Biochemist: The target is a YlxR domain-containing protein from Cyanobacteriota: MQPNCRRCISCRTAGPKVAFWRVVRVYPSQAIQLDEGMGRSAYLCRTSDCLQAAQKKNRLQRSLRSPVPPGIYDVLWERLHTQAALAANLPNALSNEDTTR

The starting antibody Fv, numbered sequentially along each chain, is: VH: EVQLVQSGAEVKKPGESLKISCKGSGYTSTDYFIGWVRQMPGKGLEWMGDIDTGDGDTTYSEKFKVQVTISADKSISTAYLQWSSLKASDTAMYYCARGDRDDDDDLTNLILYWGQGTLVTVSS VL: DIVMTQTPLSLSVTPGQPASISCRSSQSLVEVDGKYFLHWYLQKPGQSPQLLIYKASNRASGVPDRFSGSGSGTDFTLKISRVEAEDVGVYYCSQDLKLPITFGQGTKVEIK

Backbone model:
């Protein structure tokens, strides 16, 4: 049975596929996109450390065997910022300063 | 068949440099990791780190990060473990290690193949 | 780092008798469809380690069926149904869920 498990390209931690962001080189167009599509895929933990490491070392490009548009990284950083903003606005005594994740 | 062949045993003095090698053959892919595992005399196994042979990216265990350098020469399918200044505490057997890569990447870190080991002895 | 703890550290077995080795991890080794990132290696005297069992329960190629692995979560067991002379050596469990890859301390199996 094929596992639903994948590894983060940055930290190489294994986990359920749904725990990661997915970046896809879509067949046959070879376009790079997030989340959906059939094709070669790379997986990243949804953390700033793993995203920063992937960007700094071009790990998405290597894993997908294709140049990765900078816009892909921009979207993932926005997801982290939204993630942090939602955590900061939870209905309890939240600080505006501690929103990692 | 996959084989990992390591360089021969070394006898060194403290302060000397050393570079040992691990040459692989029988591979069907160029995208793999070659790792290094230390075994001190009478002790267990310790993963030191590895190198991605596709792009040269290294990952180190924190214990070894500043003590050794891992490198590779893809053109001759060879990985290296290197010290700039050996200590007596570096006396150990050193294994190189590799797994088969698969499409879903769940075997990426699994060690399937081991080199024969390189004994490094560091003594006054 | 994930700490792997083996018990016992030494085991002396009469030939033909069973042996059992326990491995405990400091974190769950993640189950995906019955898979765990827990492996067993045997290092025979004077040899390199060799893979015995991968993903908790799968025998590596050429490994006799007297070797079996089981367990889940943080608790795993290697069993040898009938120990033979060629089974002597040091057995290590290992996790590769996360880097660094870590090993248990080893269990030395001897024939008495």
């Amino acid at each position: 049975m094929q596992p639903n498990c994948r590894r983060c390209i940055s930290c190489r931690t294994a986990g359920p596929k749904v725990a990661f962001w997915r970046v896809v080189r879509v067949y046959p167009s070879q376009a790079i996109q997030l989340d959906e599509g059939m094709g070669r895929s790379a997986y990243l933990c949804r953390t700033s450390d793993c995203l920063q490491a992937a960007q700094k070392k071009n790990r998405l490009q290597r894993s997908l065997r294709s140049p990765v548009p900078p816009g892909i990284y921009d979207v993932l950083w926005e997801r982290l910022h939204t993630q942090a903003a939602l955590a900061a606005n939870l209905p309890n005594a939240l600080s505006n300063e501690d929103t990692t994740r | 068949e996959v084989q990992l062949v390591q360089s021969g045993a070394e006898v060194k003095k403290p302060g000397e440099s050393l570079k040992i090698s691990c040459k692989g053959s029988g591979y069907t892919s160029t995208d793999y990791f070659i790792g290094w595992v230390r075994q001190m005399p009478g002790k267990g196994l310790e993963w030191m780190g590895d190198i991605d042979t596709g792009d040269g990216d290294t990952t180190y265990s924190e214990k070894f990060k500043v003590q050794v350098t891992i490198s590779a020469d893809k053109s001759i399918s060879t990985a290296y473990l290197q010290w700039s200044s050996l200590k007596a505490s570096d006396t150990a057997m050193y294994y190189c290690a590799r797994g088969d890569r698969d499409d879903d990447d769940d075997l990426t870190n699994l060690i399937l193949y081991w080199g024969q080991g390189t004994l490094v002895t560091v003594s006054s | 780092d994930i700490v792997m703890t083996q018990t016992p550290l030494s085991l002396s077995v009469t030939p033909g008798q069973p042996a059992s080795i326990s491995c405990r991890s400091s974190q769950s080794l993640v189950e995906v469809d019955g898979k765990y990132f827990l492996h067993w290696y045997l290092q025979k005297p004077g040899q390199s380690p060799q893979l015995l069992i991968y993903k908790a329960s799968n025998r590596a190629s050429g490994v006799p069926d007297r070797f079996s692995g089981s367990g889940s979560g943080t608790d795993f067991t290697l069993k040898i149904s009938r120990v033979e002379a060629e089974d002597v050596g040091v057995y290590y469990c290992s996790q590769d869920l996360k880097l660094p890859i870590t090993f248990g301390q080893g269990t030395k199996v001897e024939i008495k």

Structural biologist: The structures and binding outcomes are all computed predictions, and none has been measured.

Biochemist: What does L:p.Leu97Gln do?

Structural biologist: L: and H: mark the antibody's light and heavy chains; target residues have no prefix. L:Leu97, in CDR-L3, packs against Ala14 and hydrogen-bonds through its backbone to Arg7 and Ala14. Glutamine gives a predicted gain and enters the parent sequence, the best design so far. It keeps only the backbone bond with Ala14, so the contacts don't explain the improvement.

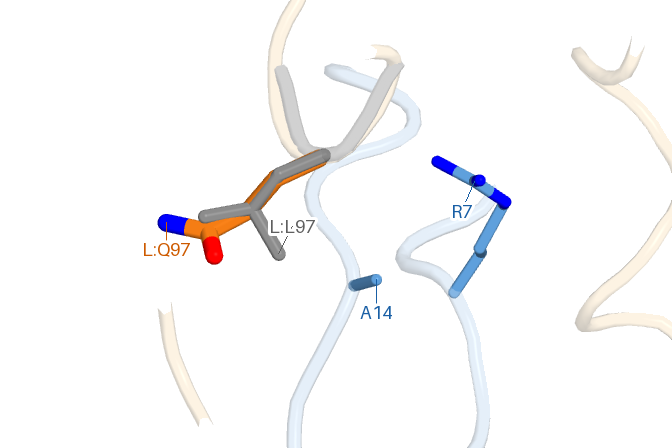
L:p.Leu97Gln beside Arg7 and Ala14, with the old side chain gray, the new one orange and target residues blue. These views use one predicted model apiece and draw its polar contacts as dashes; only those that persist from model to model count as bonds in the text.

Biochemist: What about H:p.Thr108Tyr/L:p.Gln97Leu?

Structural biologist: H:Thr108, in CDR-H3, grazes Arg7 and Arg12, while L:Gln97 bonds to the Ala14 backbone. The pair brings a predicted loss, so the parent sequence stays. No reliable pose emerges. Tyrosine may be too bulky there, but its effect can't be separated from the leucine's.

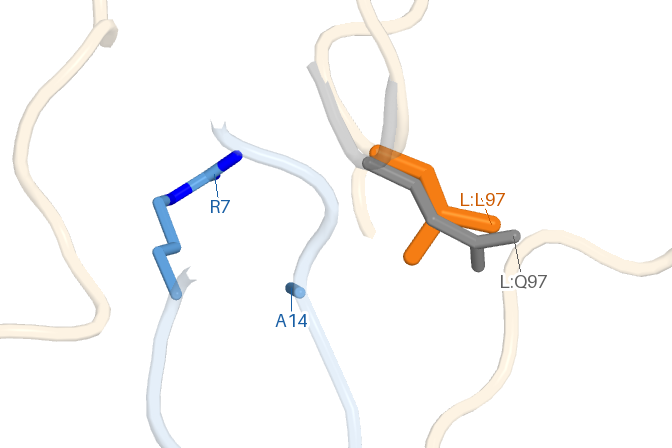
L:p.Gln97Leu with target Arg7 and Ala14.

Biochemist: And H:p.Asp50Asn?

Structural biologist: H:Asp50, in CDR-H2, forms a salt bridge with Arg12 on a target strand. The predicted loss is large, and the variant can't be placed with confidence. Asparagine has nearly the same shape but is neutral, which suggests that the charge is what matters.

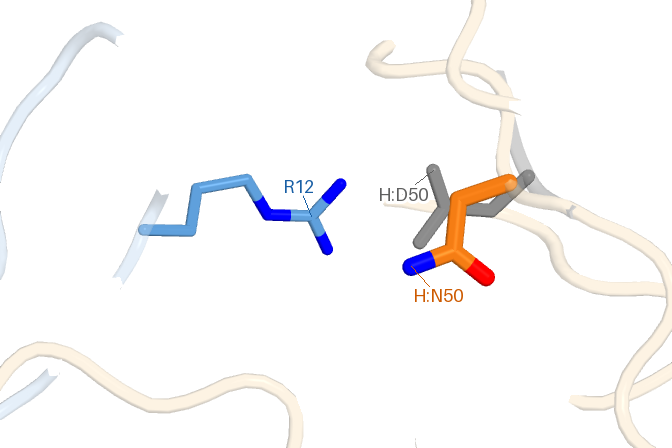
H:p.Asp50Asn near target Arg12, with the variant laid onto the parent's pose.

Biochemist: How does H:p.Asp104Glu fare?

Structural biologist: H:Asp104, in CDR-H3, only brushes Pro3. Predicted binding is essentially unchanged, and the edit isn't kept. Glutamate brushes Met1 instead, and H:Asp106 stops packing against Cys5. Exchanging one glancing contact for another probably matters little.

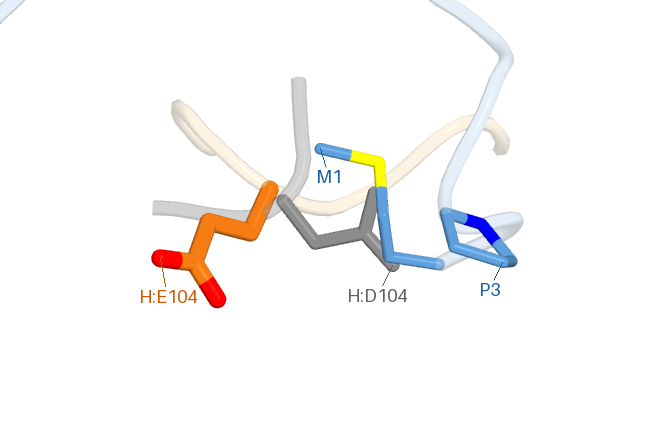
H:p.Asp104Glu with target Met1 and Pro3.

Biochemist: What happens with L:p.Lys35Ile?

Structural biologist: L:Lys35, in CDR-L1, has no persistent contact with the target. This is a predicted gain, and the variant becomes the parent sequence. Isoleucine rests against Gln2, although H:Asp106 again leaves Cys5. The new packing may help, as may removing a positive charge near an arginine-rich target.

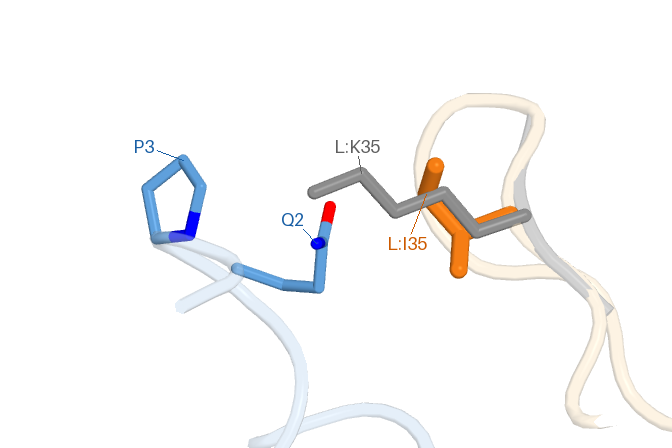
L:p.Lys35Ile with target Gln2 and Pro3.

Biochemist: What comes of H:p.Asp105Gly/L:p.Gln97Leu?

Structural biologist: H:Asp105, in CDR-H3, lightly touches Arg7, and L:Gln97 has its backbone bond to Ala14. Together the edits produce a predicted loss. Glycine makes no lasting contact, while leucine regains the Ala14 packing and the bond to Arg7. Undoing the earlier glutamine gain could be responsible, and so could losing an acid.

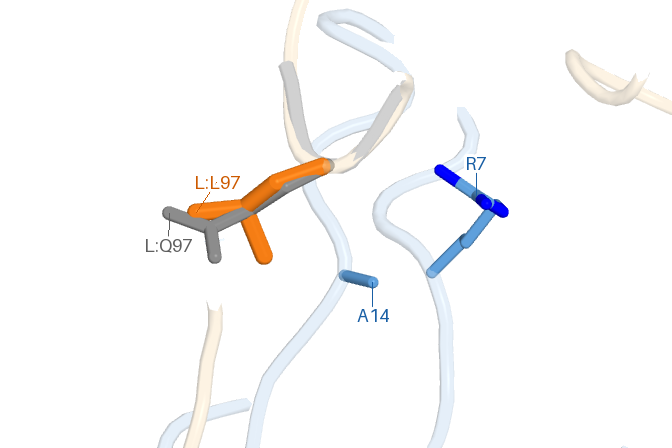
L:p.Gln97Leu beside target Arg7 and Ala14.

Biochemist: And H:p.Arg101Lys/H:p.Asp106Gly?

Structural biologist: Both sit in CDR-H3, where H:Arg101 has no regular target partner and H:Asp106 makes a backbone hydrogen bond to Arg7. The result is a predicted loss. Lysine finds no partner either, glycine just grazes Cys5, and the salt bridge from H:Asp52 to Arg62 disappears. Glycine might loosen the loop, but either edit could contribute.

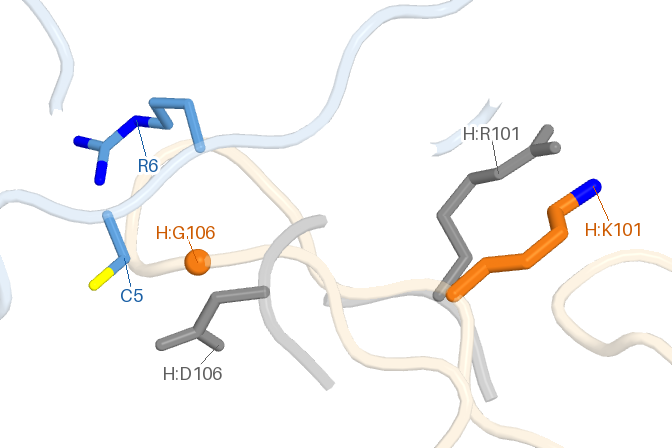
H:p.Arg101Lys/H:p.Asp106Gly near target Cys5 and Arg6, with the parent laid onto the variant's pose.

Biochemist: What does H:p.Asp52Leu do?

Structural biologist: H:Asp52, in CDR-H2, pairs its charge with Arg62 on a target helix. The prediction stays about level, and the parent sequence is retained. Leucine makes no consistent contact, so that bridge seems dispensable, perhaps because other CDR-H2 acids lie nearby.

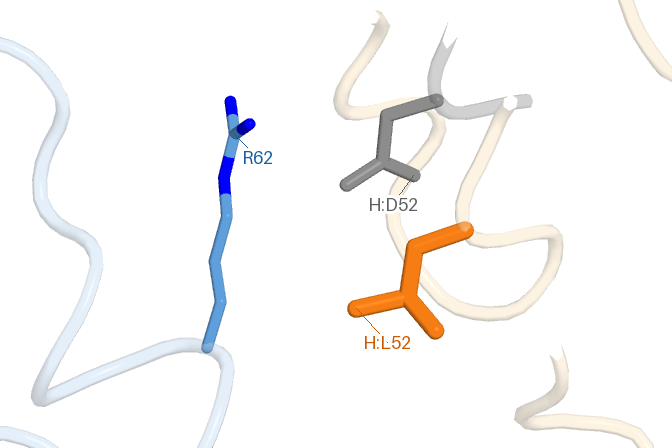
H:p.Asp52Leu with target Arg62.

Biochemist: How about H:p.Asp50Asn/H:p.Arg101Trp/L:p.Asp33Thr?

Structural biologist: H:Asp50 bridges to Arg12, H:Arg101 has no stable contact, and L:Asp33, in CDR-L1, both packs against and hydrogen-bonds to Asn4. A large predicted loss follows, with no trustworthy pose. Neutralizing H:Asp50 is already very costly alone and may suffice here, so we learn little about the other edits.

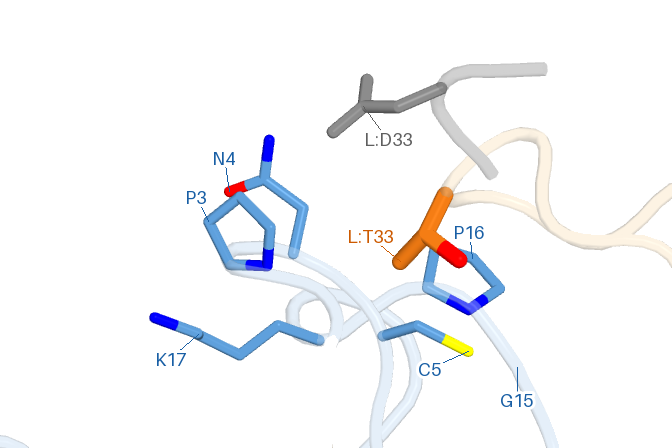
L:p.Asp33Thr near target Pro3, Asn4, Cys5 and Pro16, with the variant laid onto the parent's pose.

Biochemist: And H:p.Arg101Lys by itself?

Structural biologist: The arginine holds no target residue steadily. Replacing it gives a predicted loss, so the parent sequence stands. Lysine keeps the charge and likewise lacks a partner, which leaves the result unexplained by contacts.

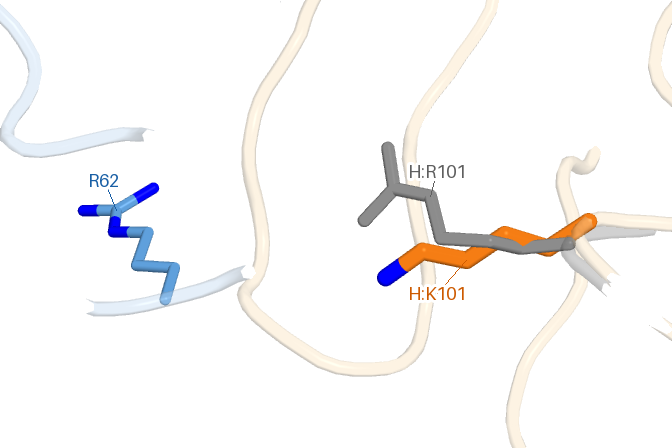
H:p.Arg101Lys with target Arg62.

Biochemist: What about H:p.Asp52Leu/H:p.Arg101Lys/H:p.Asp106Glu?

Structural biologist: In the parent sequence, H:Asp52 bridges to Arg62, H:Arg101 is unengaged, and H:Asp106 bonds through its backbone to Arg7. The combination yields a predicted gain, and all three edits carry forward. H:Leu52 now lies against Arg62, which gains a salt bridge from H:Asp57. H:Glu106 keeps the Arg7 bond and reaches Gln2, while H:Lys101 remains unengaged. Since the leucine alone is neutral and the lysine alone unfavorable, glutamate's longer reach is a plausible explanation, but the edits may depend on one another.

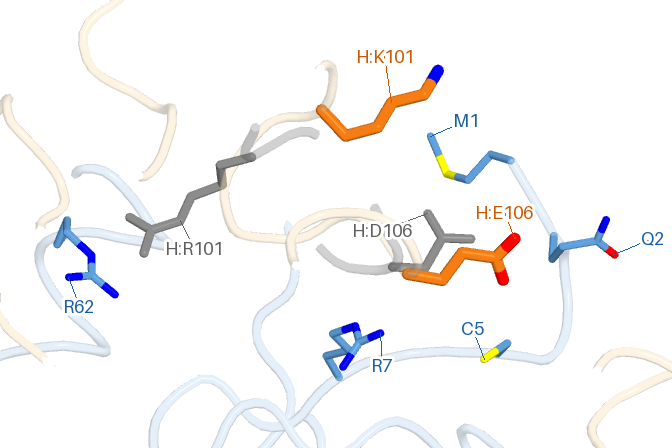
H:p.Arg101Lys/H:p.Asp106Glu with target Met1, Gln2, Cys5, Arg7 and Arg62.

Biochemist: How does H:p.Glu106Gly/L:p.Gln97Leu compare?

Structural biologist: H:Glu106 contacts Gln2 and Arg7, and L:Gln97 now makes backbone bonds to both Arg7 and Ala14. Here the predicted loss is large. Glycine merely skims Cys5, Arg6 and Arg7; leucine bonds to and packs against Ala14 but lacks the Arg7 bond. The H:Asp57 bridge to Arg62 and the L:Asp33 bond to Asn4 also go, suggesting that the pair unsettles the wider interface.

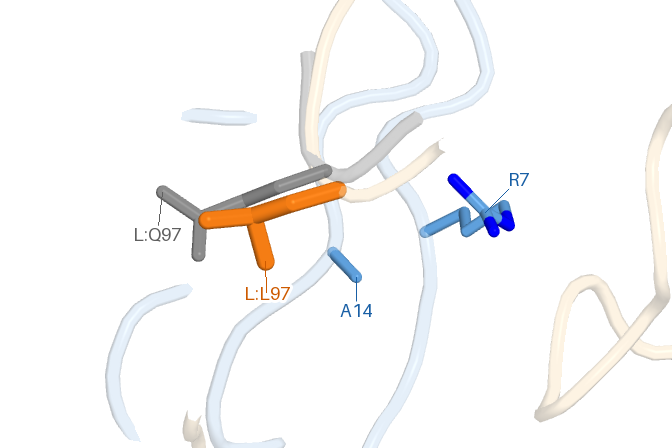
L:p.Gln97Leu shown with target Arg7 and Ala14.

Biochemist: And H:p.Glu106Gly/L:p.Ile35Glu?

Structural biologist: Both original residues lean on Gln2, and H:Glu106 also bonds to Arg7. This variant shows a predicted loss. Neither replacement keeps a steady contact, so a looser hold on the target's N-terminal end is a likely reason, though I can't divide the cost between them.

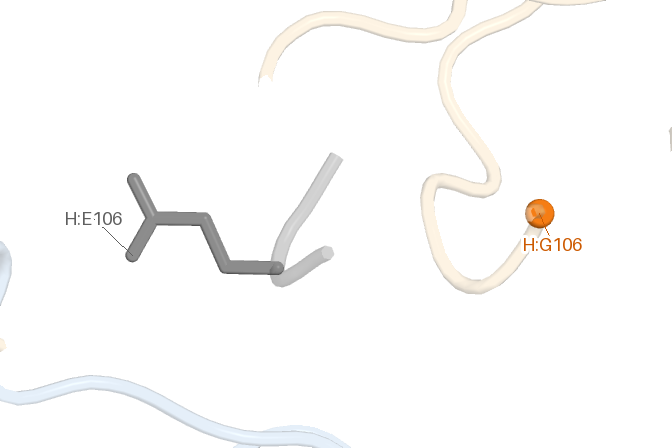
H:p.Glu106Gly, with the parent laid onto the variant's pose and no target residue close enough to draw.

Biochemist: What happens with H:p.Phe33Glu/H:p.Leu52Asp?

Structural biologist: H:Phe33, in CDR-H1, packs against Arg12, and H:Leu52 against Arg62. There is a large predicted loss, and no dependable pose. Aspartate and leucine are about equivalent at H:52 in an earlier parent, so suspicion falls on removing the ring, although that edit isn't isolated. Arg12 may need a flat surface here more than another acid.

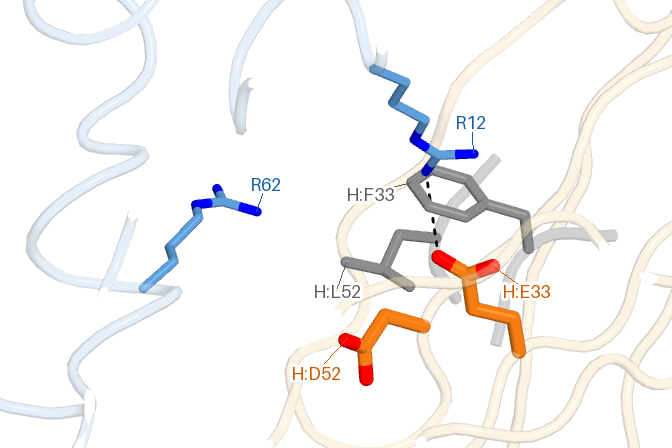
H:p.Phe33Glu/H:p.Leu52Asp with target Arg12 and Arg62.

Biochemist: What about H:p.Glu106Gly/L:p.Ile35Glu/L:p.Gln97Leu?

Structural biologist: H:Glu106 and L:Ile35 share Gln2, H:Glu106 and L:Gln97 bond to Arg7, and L:Gln97 also holds Ala14. The outcome is a predicted loss. Glycine only brushes Arg7, and H:Leu52 comes off Arg62. Yet L:Glu35 packs against Met1, Gln2 and Cys5 and bonds to the Gln2 backbone, while L:Leu97 keeps both backbone bonds and adds Ala14 packing. Those extra contacts apparently don't repay what is lost.

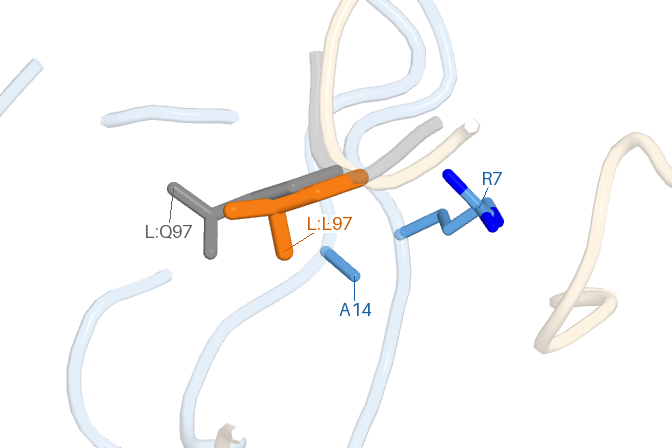
L:p.Gln97Leu next to target Arg7 and Ala14.

Biochemist: And H:p.Phe33Trp/H:p.Leu112Ala?

Structural biologist: H:Phe33 lies against Arg12, whereas H:Leu112, in CDR-H3, has no sustained target contact. A predicted gain makes this the parent sequence. Tryptophan still packs against Arg12, and alanine has no partner. Elsewhere H:Thr59 gains a hydrogen bond to Arg12, H:Asp105 a salt bridge to Arg65 and H:Glu106 one to Arg40, while L:Asp96 loses its bridge to Arg7. The broader ring may seat Arg12 better, or alanine may let CDR-H3 shift; neither can take sole credit.

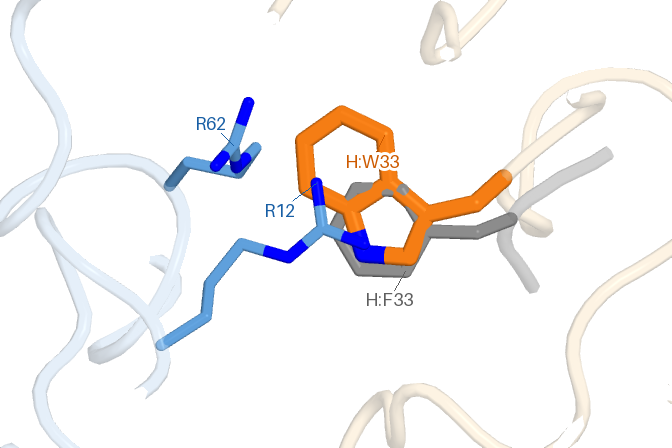
H:p.Phe33Trp with target Arg12 and Arg62.

Biochemist: How does H:p.Trp33Phe/L:p.Gln97Leu fare?

Structural biologist: H:Trp33 supports Arg12, and L:Gln97 bonds to the Ala14 backbone. Reverting both leads to a predicted loss. Phenylalanine still meets Arg12, but the H:Thr59 hydrogen bond vanishes. Leucine recovers its starting contacts, L:Glu31 gains packing with Ala14 and Gly15, and L:Ile35 with Cys5. That fits a benefit from tryptophan around Arg12, although leucine alone could account for the decline.

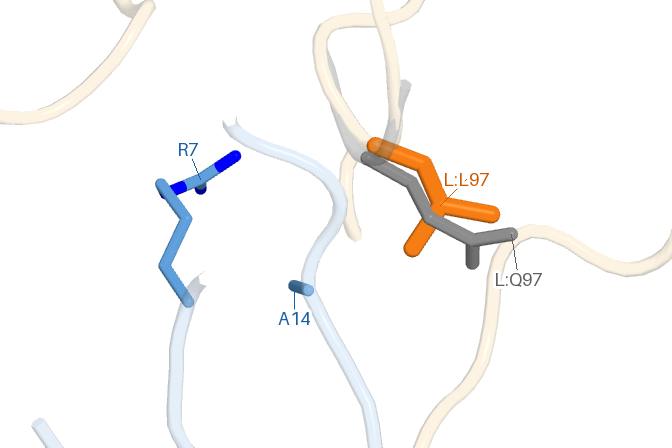
L:p.Gln97Leu alongside target Arg7 and Ala14.

Biochemist: What does H:p.Asp57Glu do?

Structural biologist: H:Asp57, in CDR-H2, forms salt bridges with Arg59 and Arg62 and packs against the latter. Lengthening it causes a predicted loss. Glutamate keeps both bridges but not the packing, so the shorter acid probably fits more snugly against this helix.

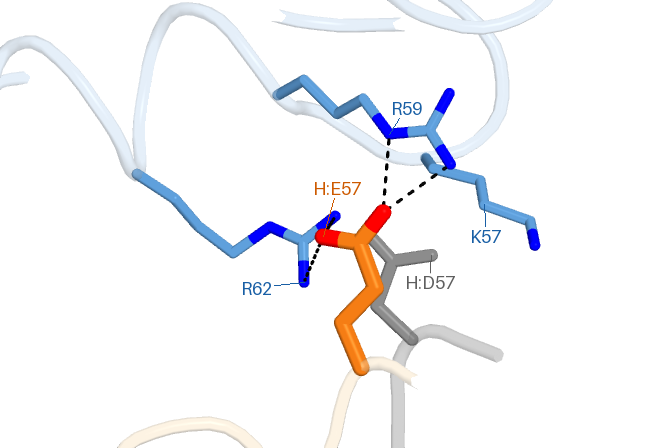
H:p.Asp57Glu with target Lys57, Arg59 and Arg62.

Biochemist: Which design comes out best overall?

Structural biologist: The current parent sequence does, with a confidently modelled interface and a large predicted gain over the start. It carries H:p.Phe33Trp/H:p.Asp52Leu/H:p.Arg101Lys/H:p.Asp106Glu/H:p.Leu112Ala and L:p.Lys35Ile/L:p.Leu97Gln.

Its sequence is: VH: EVQLVQSGAEVKKPGESLKISCKGSGYTSTDYWIGWVRQMPGKGLEWMGDILTGDGDTTYSEKFKVQVTISADKSISTAYLQWSSLKASDTAMYYCARGDKDDDDELTNLIAYWGQGTLVTVSS VL: DIVMTQTPLSLSVTPGQPASISCRSSQSLVEVDGIYFLHWYLQKPGQSPQLLIYKASNRASGVPDRFSGSGSGTDFTLKISRVEAEDVGVYYCSQDQKLPITFGQGTKVEIK

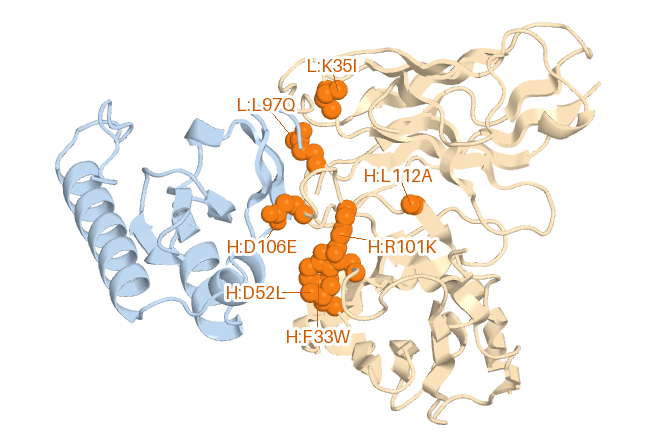
The whole final complex, with the target pale blue, the binder pale orange and side chains that differ from the start as orange spheres.

Biochemist: So what does this target want from a binder?

Structural biologist: The predictions favor meeting its arginines with both acids and packing surfaces. Arg12 appears central, with an acid at H:50, an aromatic ring at H:33, hydrogen bonds from H:Thr59 and H:Asn109, and packing from L:Leu99. Tryptophan is the favored ring, at least alongside H:Ala112.

On the helix, H:Asp55 and H:Asp57 pair with Arg62, and H:Asp57 also with Arg59, while H:52 tolerates either aspartate or leucine. In CDR-H3, H:Asp105 and H:Glu106 reach Arg65 and Arg40. The light chain covers the N-terminal stretch and the strand around Ala14 through L:Val32, L:Asp33 and L:Phe37, and L:Asp96 bonds to Arg7. There the predictions prefer isoleucine to lysine at L:35, and glutamine to leucine at L:97.

They argue against neutralizing H:Asp50, lengthening H:Asp57 or introducing H:Lys101 alone. On the evidence of combined edits only, they also disfavor glutamate at H:33 or L:35, glycine at H:105 or H:106, and tyrosine at H:108.